# Substitutions in a minibinder against VapC

A cysteine sits amid leucine, isoleucine and phenylalanine side chains on a surface of the tRNA(fMet)-specific endonuclease VapC from Candidatus Venteria ishoeyi. This hydrophobic patch, bordered by charged residues, was the site for an 84-residue minibinder.

Target sequence: MKYMLDTNTCIYLMKGKPACVREKMLSLHGQEFFLSSIVISELWFGVFKSQQVDKNILILKCFIEPFTELTYGDAANQVYGNIRAKLQKMGTPIGSLDMLIAAHALAESACLVSNNTKEFSRVEGLVLENWIV

Starting binder: MKTKEEVEEEFEEEFKELEKEEPELIKEFRELDLSVLIDSPPIAVLNISFWMAANEKDPKKRRRILENALKFIQELEELLKKEN

Predicted starting complex, target first:
């Protein structure tokens, strides 16, 4: 299965807390793990707003390398437009960055890993897993 | 703070798998003094890196992951020397 991790899941993995997130990932032998370029941008924001910028630059560079980065491209553009229009008509908005991440996961046919299942469940056809349970 | 032995034990399972395919790189890791890894986040990201390298079927990507992990440890060591 293809897994795409949201920003918070990456943060849990980098901090090593809670342990259940890492334990779940390490149980998924032979699976593919991806990071959206949107998520990577959010992680860099977290680094530059932190109190230990120089150390966290090194940590983030180490974290990102094993993953495959997926660039937010035209397929995701079209999926985003469709999702946003549907959610607006239903009166059930989700956060702007979350909508981009959901559109990217759908466009890549990936399972999105997130603990924000209330918002992401509003996205039709999105496969979700929450590793914090 | 973890000891050198405790830090090495954290990675031993992955090192046993990885040395089958990357014996020279794992030898370099085993020769490092990993006690410079004083916080949970550096250990956590290295654990993931070694696990993903062990599961990587492309030998070029596996080697790139391991070389990046080595570079990270070396750069972290240099950063910590400046703080002392």
């Amino acid at each position: 299965m293809k897994y795409m991790l949201d920003t918070n899941t990456c943060i849990y993995l980098m901090k090593g807390k809670p342990a259940c997130v890492r334990e779940k990932m390490l149980s998924l032998h032979g699976q593919e793990f991806f990071l959206s370029s949107i998520v990577i941008s959010e992680l860099w924001f977290g680094v530059f707003k932190s109190q230990q910028v120089d150390k966290n630059i090194l940590i983030l560079k180490c974290f990102i390398e094993p993953f495959t980065e997926l660039t937010y491209g035209d397929a995701a553009n079209q999926v985003y437009g469709n999702i946003r229009a549907k959610l607006q008509k239903m009166g059930t908005p989700i956060g702007s960055l979350d909508m981009l991440i959901a559109a990217h996961a759908l466009a890549e046919s990936a399972c999105l890993v997130s603990n924000n299942t209330k918002e992401f469940s509003r996205v039709e056809g999105l496969v979700l897993e929450n590793w914090i349970v | 703070m973890k000891t050198k032995e405790e830090v090495e034990e954290e990675f031993e399972e992955e090192f046993k798998e990885l040395e089958k395919e990357e014996p020279e790189l794992i030898k370099e890791f085993r020769e490092l003094d990993l006690s410079v890894l004083i916080d949970s986040p550096p250990i956590a990201v290295l654990n993931i890196s070694f696990w993903m390298a062990a599961n990587e079927k492309d030998p070029k990507k596996r080697r790139r992951i391991l070389e990046n992990a080595l570079k990270f440890i070396q750069e972290l060591e240099e950063l910590l020397k400046k703080e002392n």

All structures and binding effects described here were computed, and none was measured at the bench. Substitutions were always in the binder, whose third and fourth helices formed most of the interface. Each mutant was made from the running best, initially the starting binder, and compared with it.

## p.Trp51Phe

The p.Trp51Phe mutant ranked about level with the start. On helix 3, tryptophan had rested against target Met25, Leu26, Leu28, His29 and Phe33 and hydrogen-bonded to the Leu26 backbone. Phenylalanine lost that bond and Leu28, while binder Pro42 left target Ile59. The smaller aromatic ring apparently preserved enough packing.

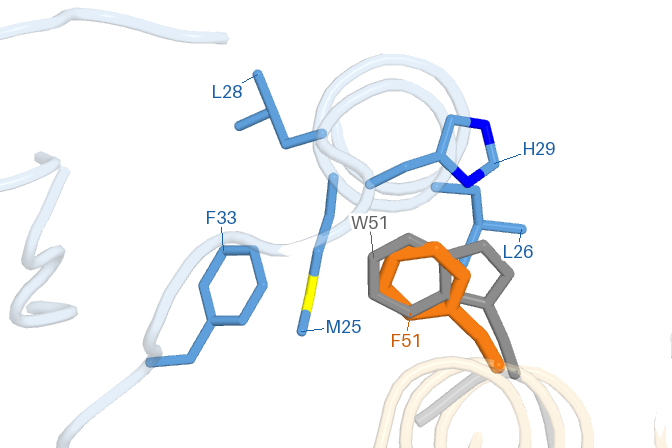
The p.Trp51Phe site with target Met25, Leu26, Leu28, His29 and Phe33; in close-ups, the old side chain is gray, the new one orange and target residues blue. Only one of the repeated predictions is pictured each time, with dashes for its possible hydrogen bonds; the discussion ignores those that don't recur across predictions.

## p.Asp39His

No real change in binding was predicted for p.Asp39His. The loop aspartate's salt bridge to target Lys55 gave way to a glancing histidine contact, and binder Pro42 again left target Ile59. Neither interaction seemed essential.

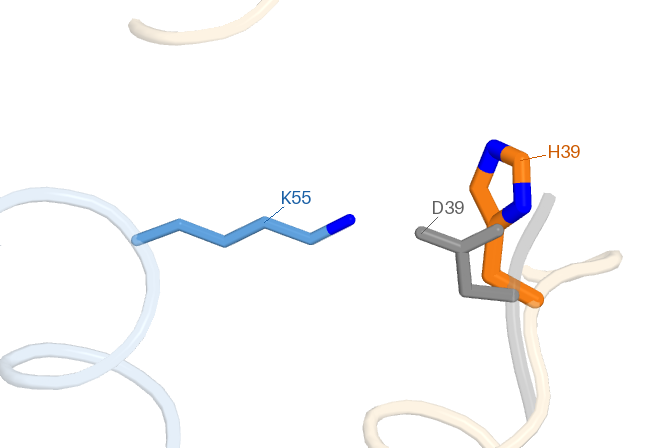
The p.Asp39His site with target Lys55.

## p.Ile48Lys/p.Ser49Thr

Together, p.Ile48Lys/p.Ser49Thr brought a large predicted loss. Ile48, on helix 3, had packed against target Leu13, Phe63 and Phe67. Lysine traded Leu13 for Met25 and hydrogen-bonded to the Phe63 backbone. Thr49 pressed on target Pro66, which serine had only brushed, and binder Val45 lost target Ile59. Burying a charge among hydrophobic residues was a likely cost, though neither substitution was tested alone.

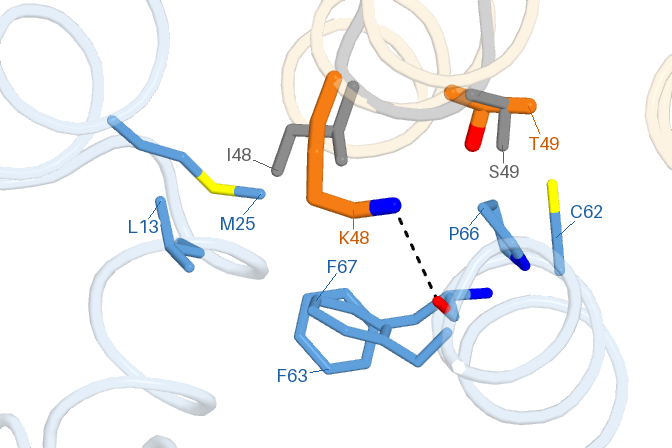
The p.Ile48Lys/p.Ser49Thr sites with target Leu13, Met25, Cys62, Phe63, Pro66 and Phe67.

## p.Leu79Met

The p.Leu79Met substitution left the ranking essentially unchanged. On helix 4, methionine covered target Asp54, Lys55 and Leu58 just as leucine had, consistent with their similar size and nonpolar character.

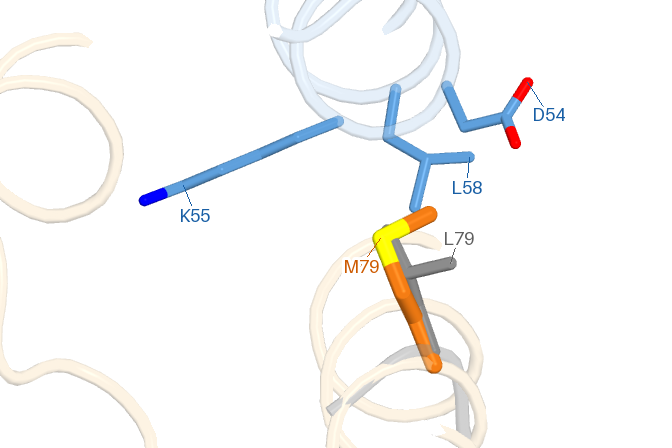
The p.Leu79Met site with target Asp54, Lys55 and Leu58.

## p.Ser40Glu

With p.Ser40Glu, the binder ranked better, and this mutant became the running best. Serine, at the start of helix 3, had hydrogen-bonded to the backbone of target Lys15. Glutamate only grazed Lys15, Gly16 and Arg22. The contacts did not explain the gain, although a negative charge near two basic residues may have helped.

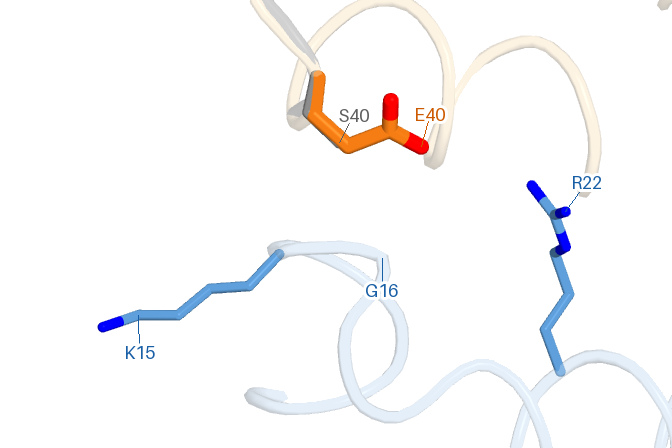
The p.Ser40Glu site with target Lys15, Gly16 and Arg22.

## p.Glu40Trp/p.Phe72Trp

The pair p.Glu40Trp/p.Phe72Trp was predicted to destabilize the complex severely. Trp40 left the target's Lys15 region for Lys55. On helix 4, Trp72 kept phenylalanine's contacts with target Leu58 and Cys62 but exchanged Ile59 for Lys61.

Binder Asn47 gained a hydrogen bond to target Arg22, and binder Leu76 met target Lys55 and Leu58. However, the Asp39 salt bridge broke, and binder Val45 and Ile48 lost target Ile59 and Phe63, respectively. The added bulk may have unseated the helices, but the blame could not be divided.

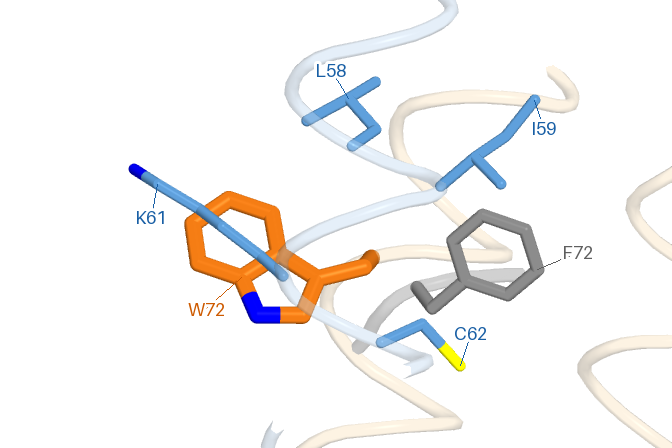
The p.Phe72Trp site with target Leu58, Ile59, Lys61 and Cys62.

## p.Glu10Leu/p.Leu76Phe

For p.Glu10Leu/p.Leu76Phe, the predicted effect was neutral. Leu10 removed a salt bridge from helix 1 to target Arg22. On helix 4, Phe76 packed against target Lys55, Leu58 and Ile59, where leucine had only skimmed the first two. Binder Glu83 replaced Asp39 as the salt-bridge partner of Lys55, and binder Lys61 hydrogen-bonded to the target's Pro66 backbone. Gains and losses may have cancelled.

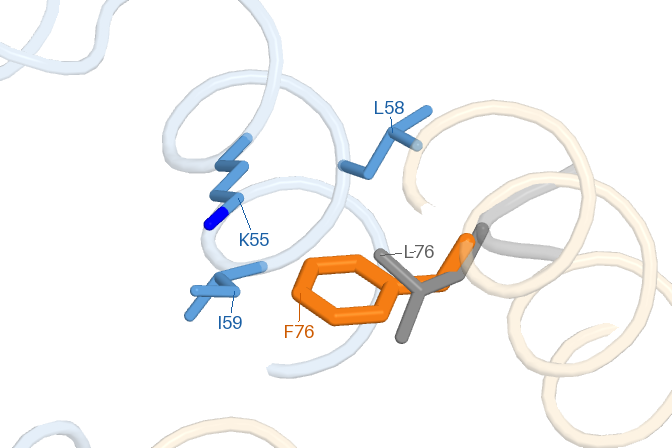
The p.Leu76Phe site with target Lys55, Leu58 and Ile59.

## p.Leu79Met

Repeated with Glu40 in place, p.Leu79Met ranked alongside the running best. Methionine again reproduced leucine's packing against target Asp54, Lys55 and Leu58.

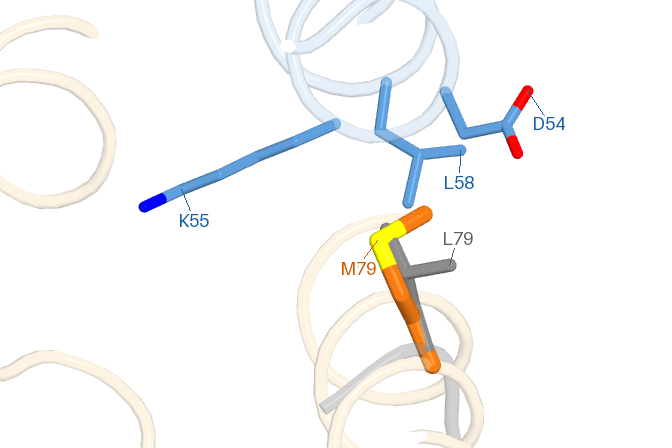
The p.Leu79Met site with target Asp54, Lys55 and Leu58.

## p.Ser49Thr/p.Leu79Ile

The p.Ser49Thr/p.Leu79Ile mutant was expected to reduce affinity. Like serine, Thr49 only brushed target Cys62 and Pro66. Ile79 kept target Asp54 and Leu58 but lost Lys55, which binder Leu76 picked up. Binder Ile48 shifted from target Phe63 to Met25, and binder Val45 lost target Ile59. Both new side chains branch at the beta carbon, which can suit helices poorly, so either might have disturbed the fit.

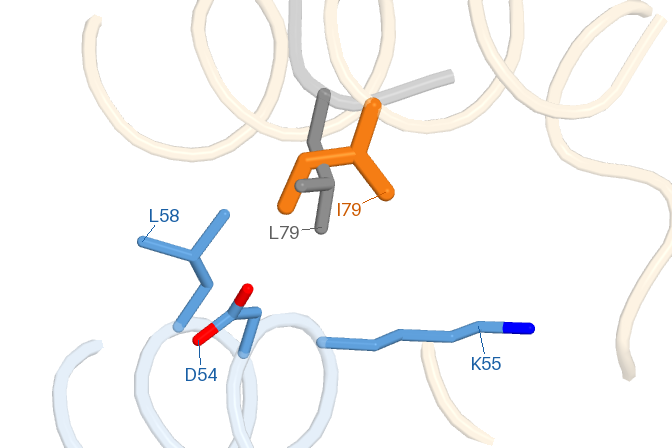
The p.Leu79Ile site with target Asp54, Lys55 and Leu58.

## p.Glu14Met/p.Ile38Asp

A predicted gain came with p.Glu14Met/p.Ile38Asp, and both substitutions joined Glu40 in the running best. Neither position, on helix 1 and in a loop respectively, held a steady target contact before or after. The only new contact joined binder Leu76 to target Lys55, and it had also appeared in poorer mutants. An indirect effect through the binder's fold was possible, but the cause remained unclear.

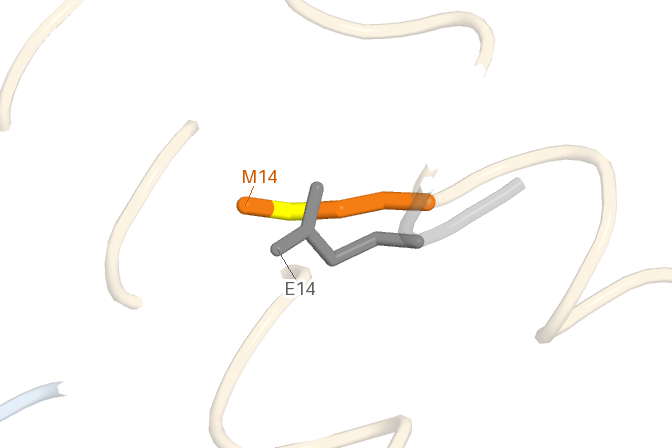
The p.Glu14Met site, with no target residue near enough to show.

## p.Lys2Tyr

The ranking hardly moved with p.Lys2Tyr. Neither side chain at this loop position near the N-terminus engaged the target, which probably explained the tolerance.

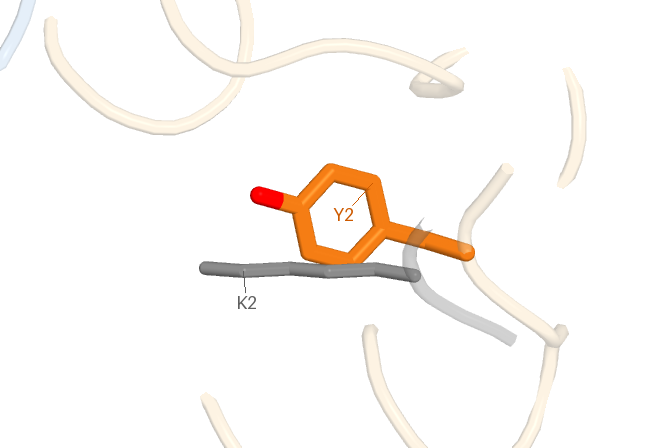
The p.Lys2Tyr site, with no target residue near enough to show.

## p.Val45Glu/p.Trp51Phe

Combining p.Val45Glu/p.Trp51Phe was predicted to impair binding greatly. Valine, on helix 3, had nestled among target Met14, Ile59, Cys62 and Phe63. Glutamate kept only the last two and hydrogen-bonded to the Phe63 backbone. Phe51 lost target Leu28, His29 and the hydrogen bond to Leu26.

Binder Pro42 and Leu76 also lost their packing, and new hydrogen bonds from binder Asn55 and Lys61 to the target backbone did not compensate. Since p.Trp51Phe alone had been neutral in the starting binder, a carboxylate in the hydrophobic patch was the likelier cause.

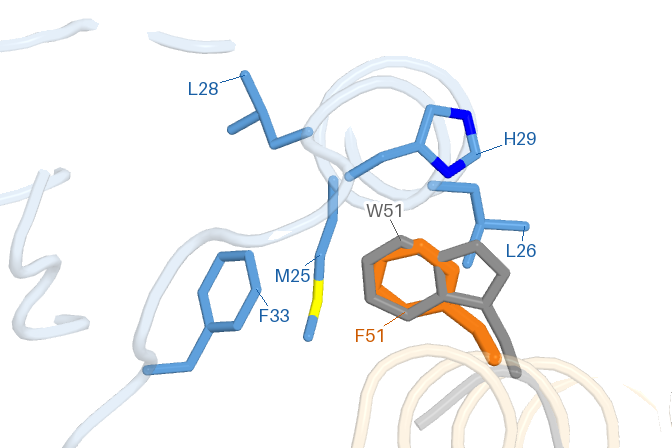
The p.Trp51Phe site with target Met25, Leu26, Leu28, His29 and Phe33.

## p.Asn47Ile

Little change in affinity was expected from p.Asn47Ile. Asparagine, on helix 3, had lightly touched target Arg22 and Leu26, whereas isoleucine packed against Arg22. Nonpolar contact with this flexible, charged residue apparently added little.

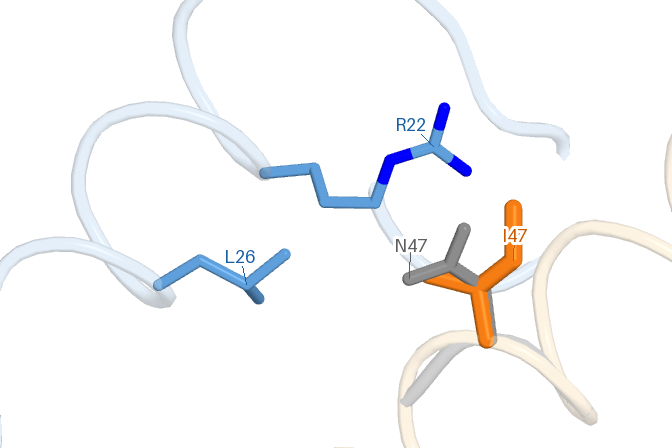
The p.Asn47Ile site with target Arg22 and Leu26.

## p.Ala44Ser

The p.Ala44Ser mutant ranked on a par with the running best. Alanine, on helix 3, had skimmed target Leu13 through Gly16, while serine hydrogen-bonded to Arg22 and the Leu13 backbone. Binder Glu40 gained target Gly16 and a salt bridge to Arg22, and binder Pro41 met target Lys15, but binder Ile48 lost target Phe63. The new polar bonds may merely have repaid the cost of displacing water.

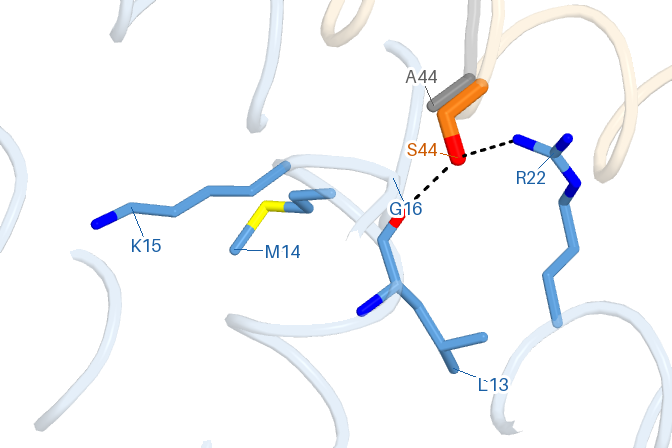
The p.Ala44Ser site with target Leu13, Met14, Lys15, Gly16 and Arg22.

## p.Ala54Ile

Neither a gain nor a loss was predicted for p.Ala54Ile. This helix 3 position made no lasting target contact with either side chain. Binder Ile48 lost target Phe63, evidently a tolerable change here.

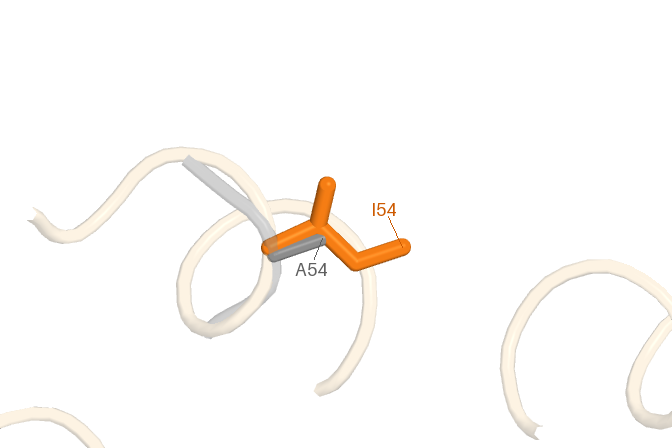
The p.Ala54Ile site, with no target residue near enough to show.

## p.Glu75Pro

With p.Glu75Pro, the binder ranked far worse. Glutamate had lain against target Leu58, which proline scarcely reached. Binder Val45 and Phe72 both lost target Ile59, and binder Ile48 lost target Phe63. New contacts from binder Asn55 to target His29 and from binder Phe72 to target Lys61 did not make up for this. Proline lacks the backbone amide hydrogen that a helix uses, so it probably distorted helix 4.

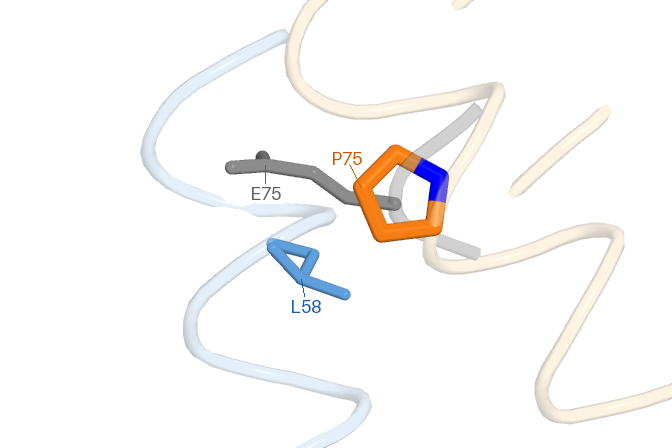
The p.Glu75Pro site with target Leu58.

## p.Pro42Ser

The p.Pro42Ser substitution made no appreciable difference to predicted binding. Proline, early in helix 3, had packed against target Ile59, while serine only grazed Lys55 and Ile59. That packing again seemed dispensable.

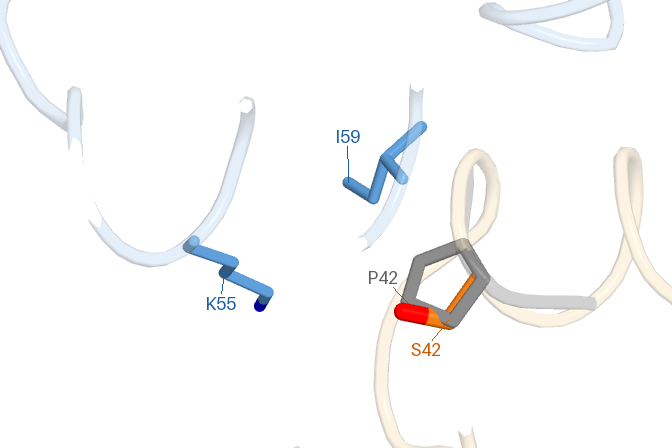
The p.Pro42Ser site with target Lys55 and Ile59.

## p.Lys2Tyr/p.Leu80Gln

The p.Lys2Tyr/p.Leu80Gln pair ranked much like the running best. Neither the terminal loop position nor position 80 on helix 4 steadily touched the target, before or after, so the interface had little to lose.

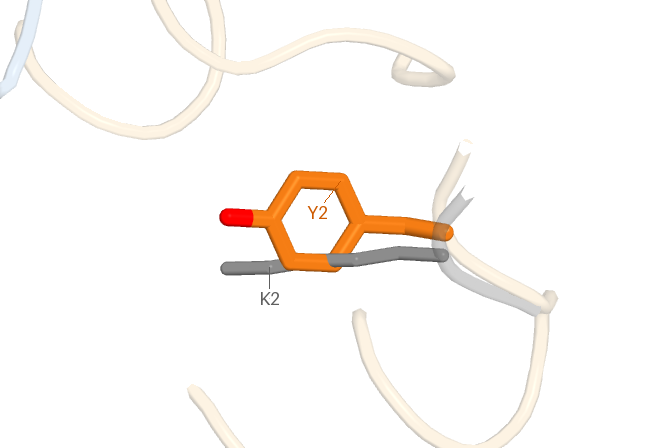
The p.Lys2Tyr site, with no target residue near enough to show.

## p.Lys2Tyr/p.Asn47Ile

Predicted affinity stayed about the same with p.Lys2Tyr/p.Asn47Ile, as it had with each substitution alone. Tyr2 remained clear of the target, Ile47 again packed against target Arg22, and binder Glu40 settled against target Gly16. These peripheral contacts seemed to count for little.

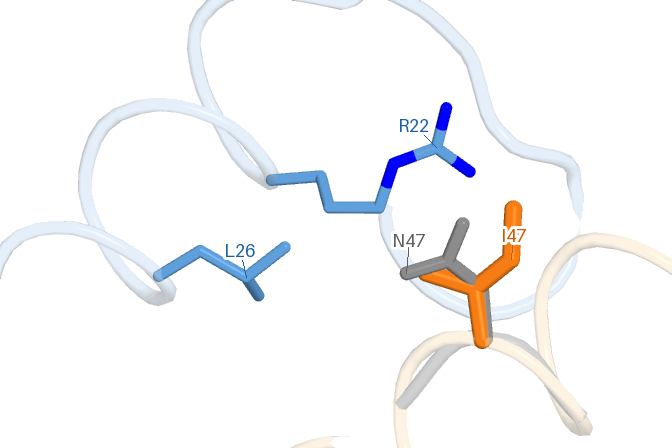
The p.Lys2Tyr/p.Asn47Ile mutant at position 47, with target Arg22 and Leu26.

## The final binder and what the predictions favored

The best design overall carried p.Glu14Met/p.Ile38Asp/p.Ser40Glu. It ranked better than the start, and its interface was predicted with confidence.

Final binder: MKTKEEVEEEFEEMFKELEKEEPELIKEFRELDLSVLDDEPPIAVLNISFWMAANEKDPKKRRRILENALKFIQELEELLKKEN

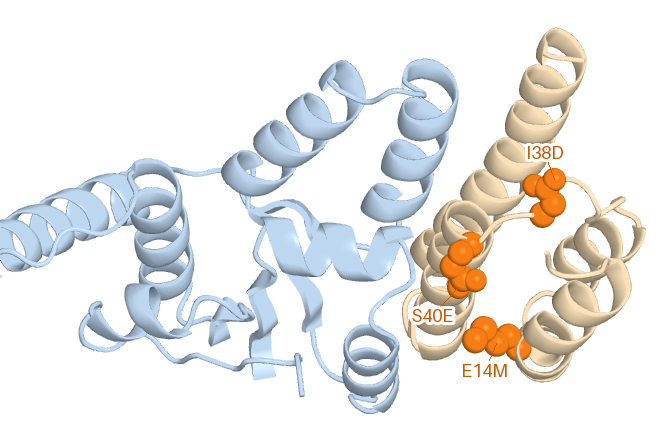
The final complex, with the target pale blue, the binder pale orange and side chains that differ from the start as orange spheres.

The predictions favored a hydrophobic core on two intact helices. On helix 3, binder Val45 and Ile48 supplied aliphatic side chains for target Leu13, Met14, Ile59, Cys62 and Phe63. Every mutant that ranked worse had lost the contact between binder position 45 and target Ile59. Position 51 accepted either aromatic residue tried beside target Met25, Leu26 and Phe33. Binder Met52, never varied, covered target Met25, Phe33, Pro66 and Phe67.

On helix 4, binder Phe72 covered target Leu58, Ile59 and Cys62, and leucine or methionine suited position 79. At the rim, glutamate was favored over serine at binder position 40, near basic target residues. Met14 and Asp38 in the binder helped as a pair, while extra peripheral contacts generally brought no predicted gain.

The predictions argued most directly against proline at position 75. On evidence from paired substitutions only, they also disfavored charge at 45 or 48, tryptophans at 40 and 72 together, and threonine at 49 combined with isoleucine at 79.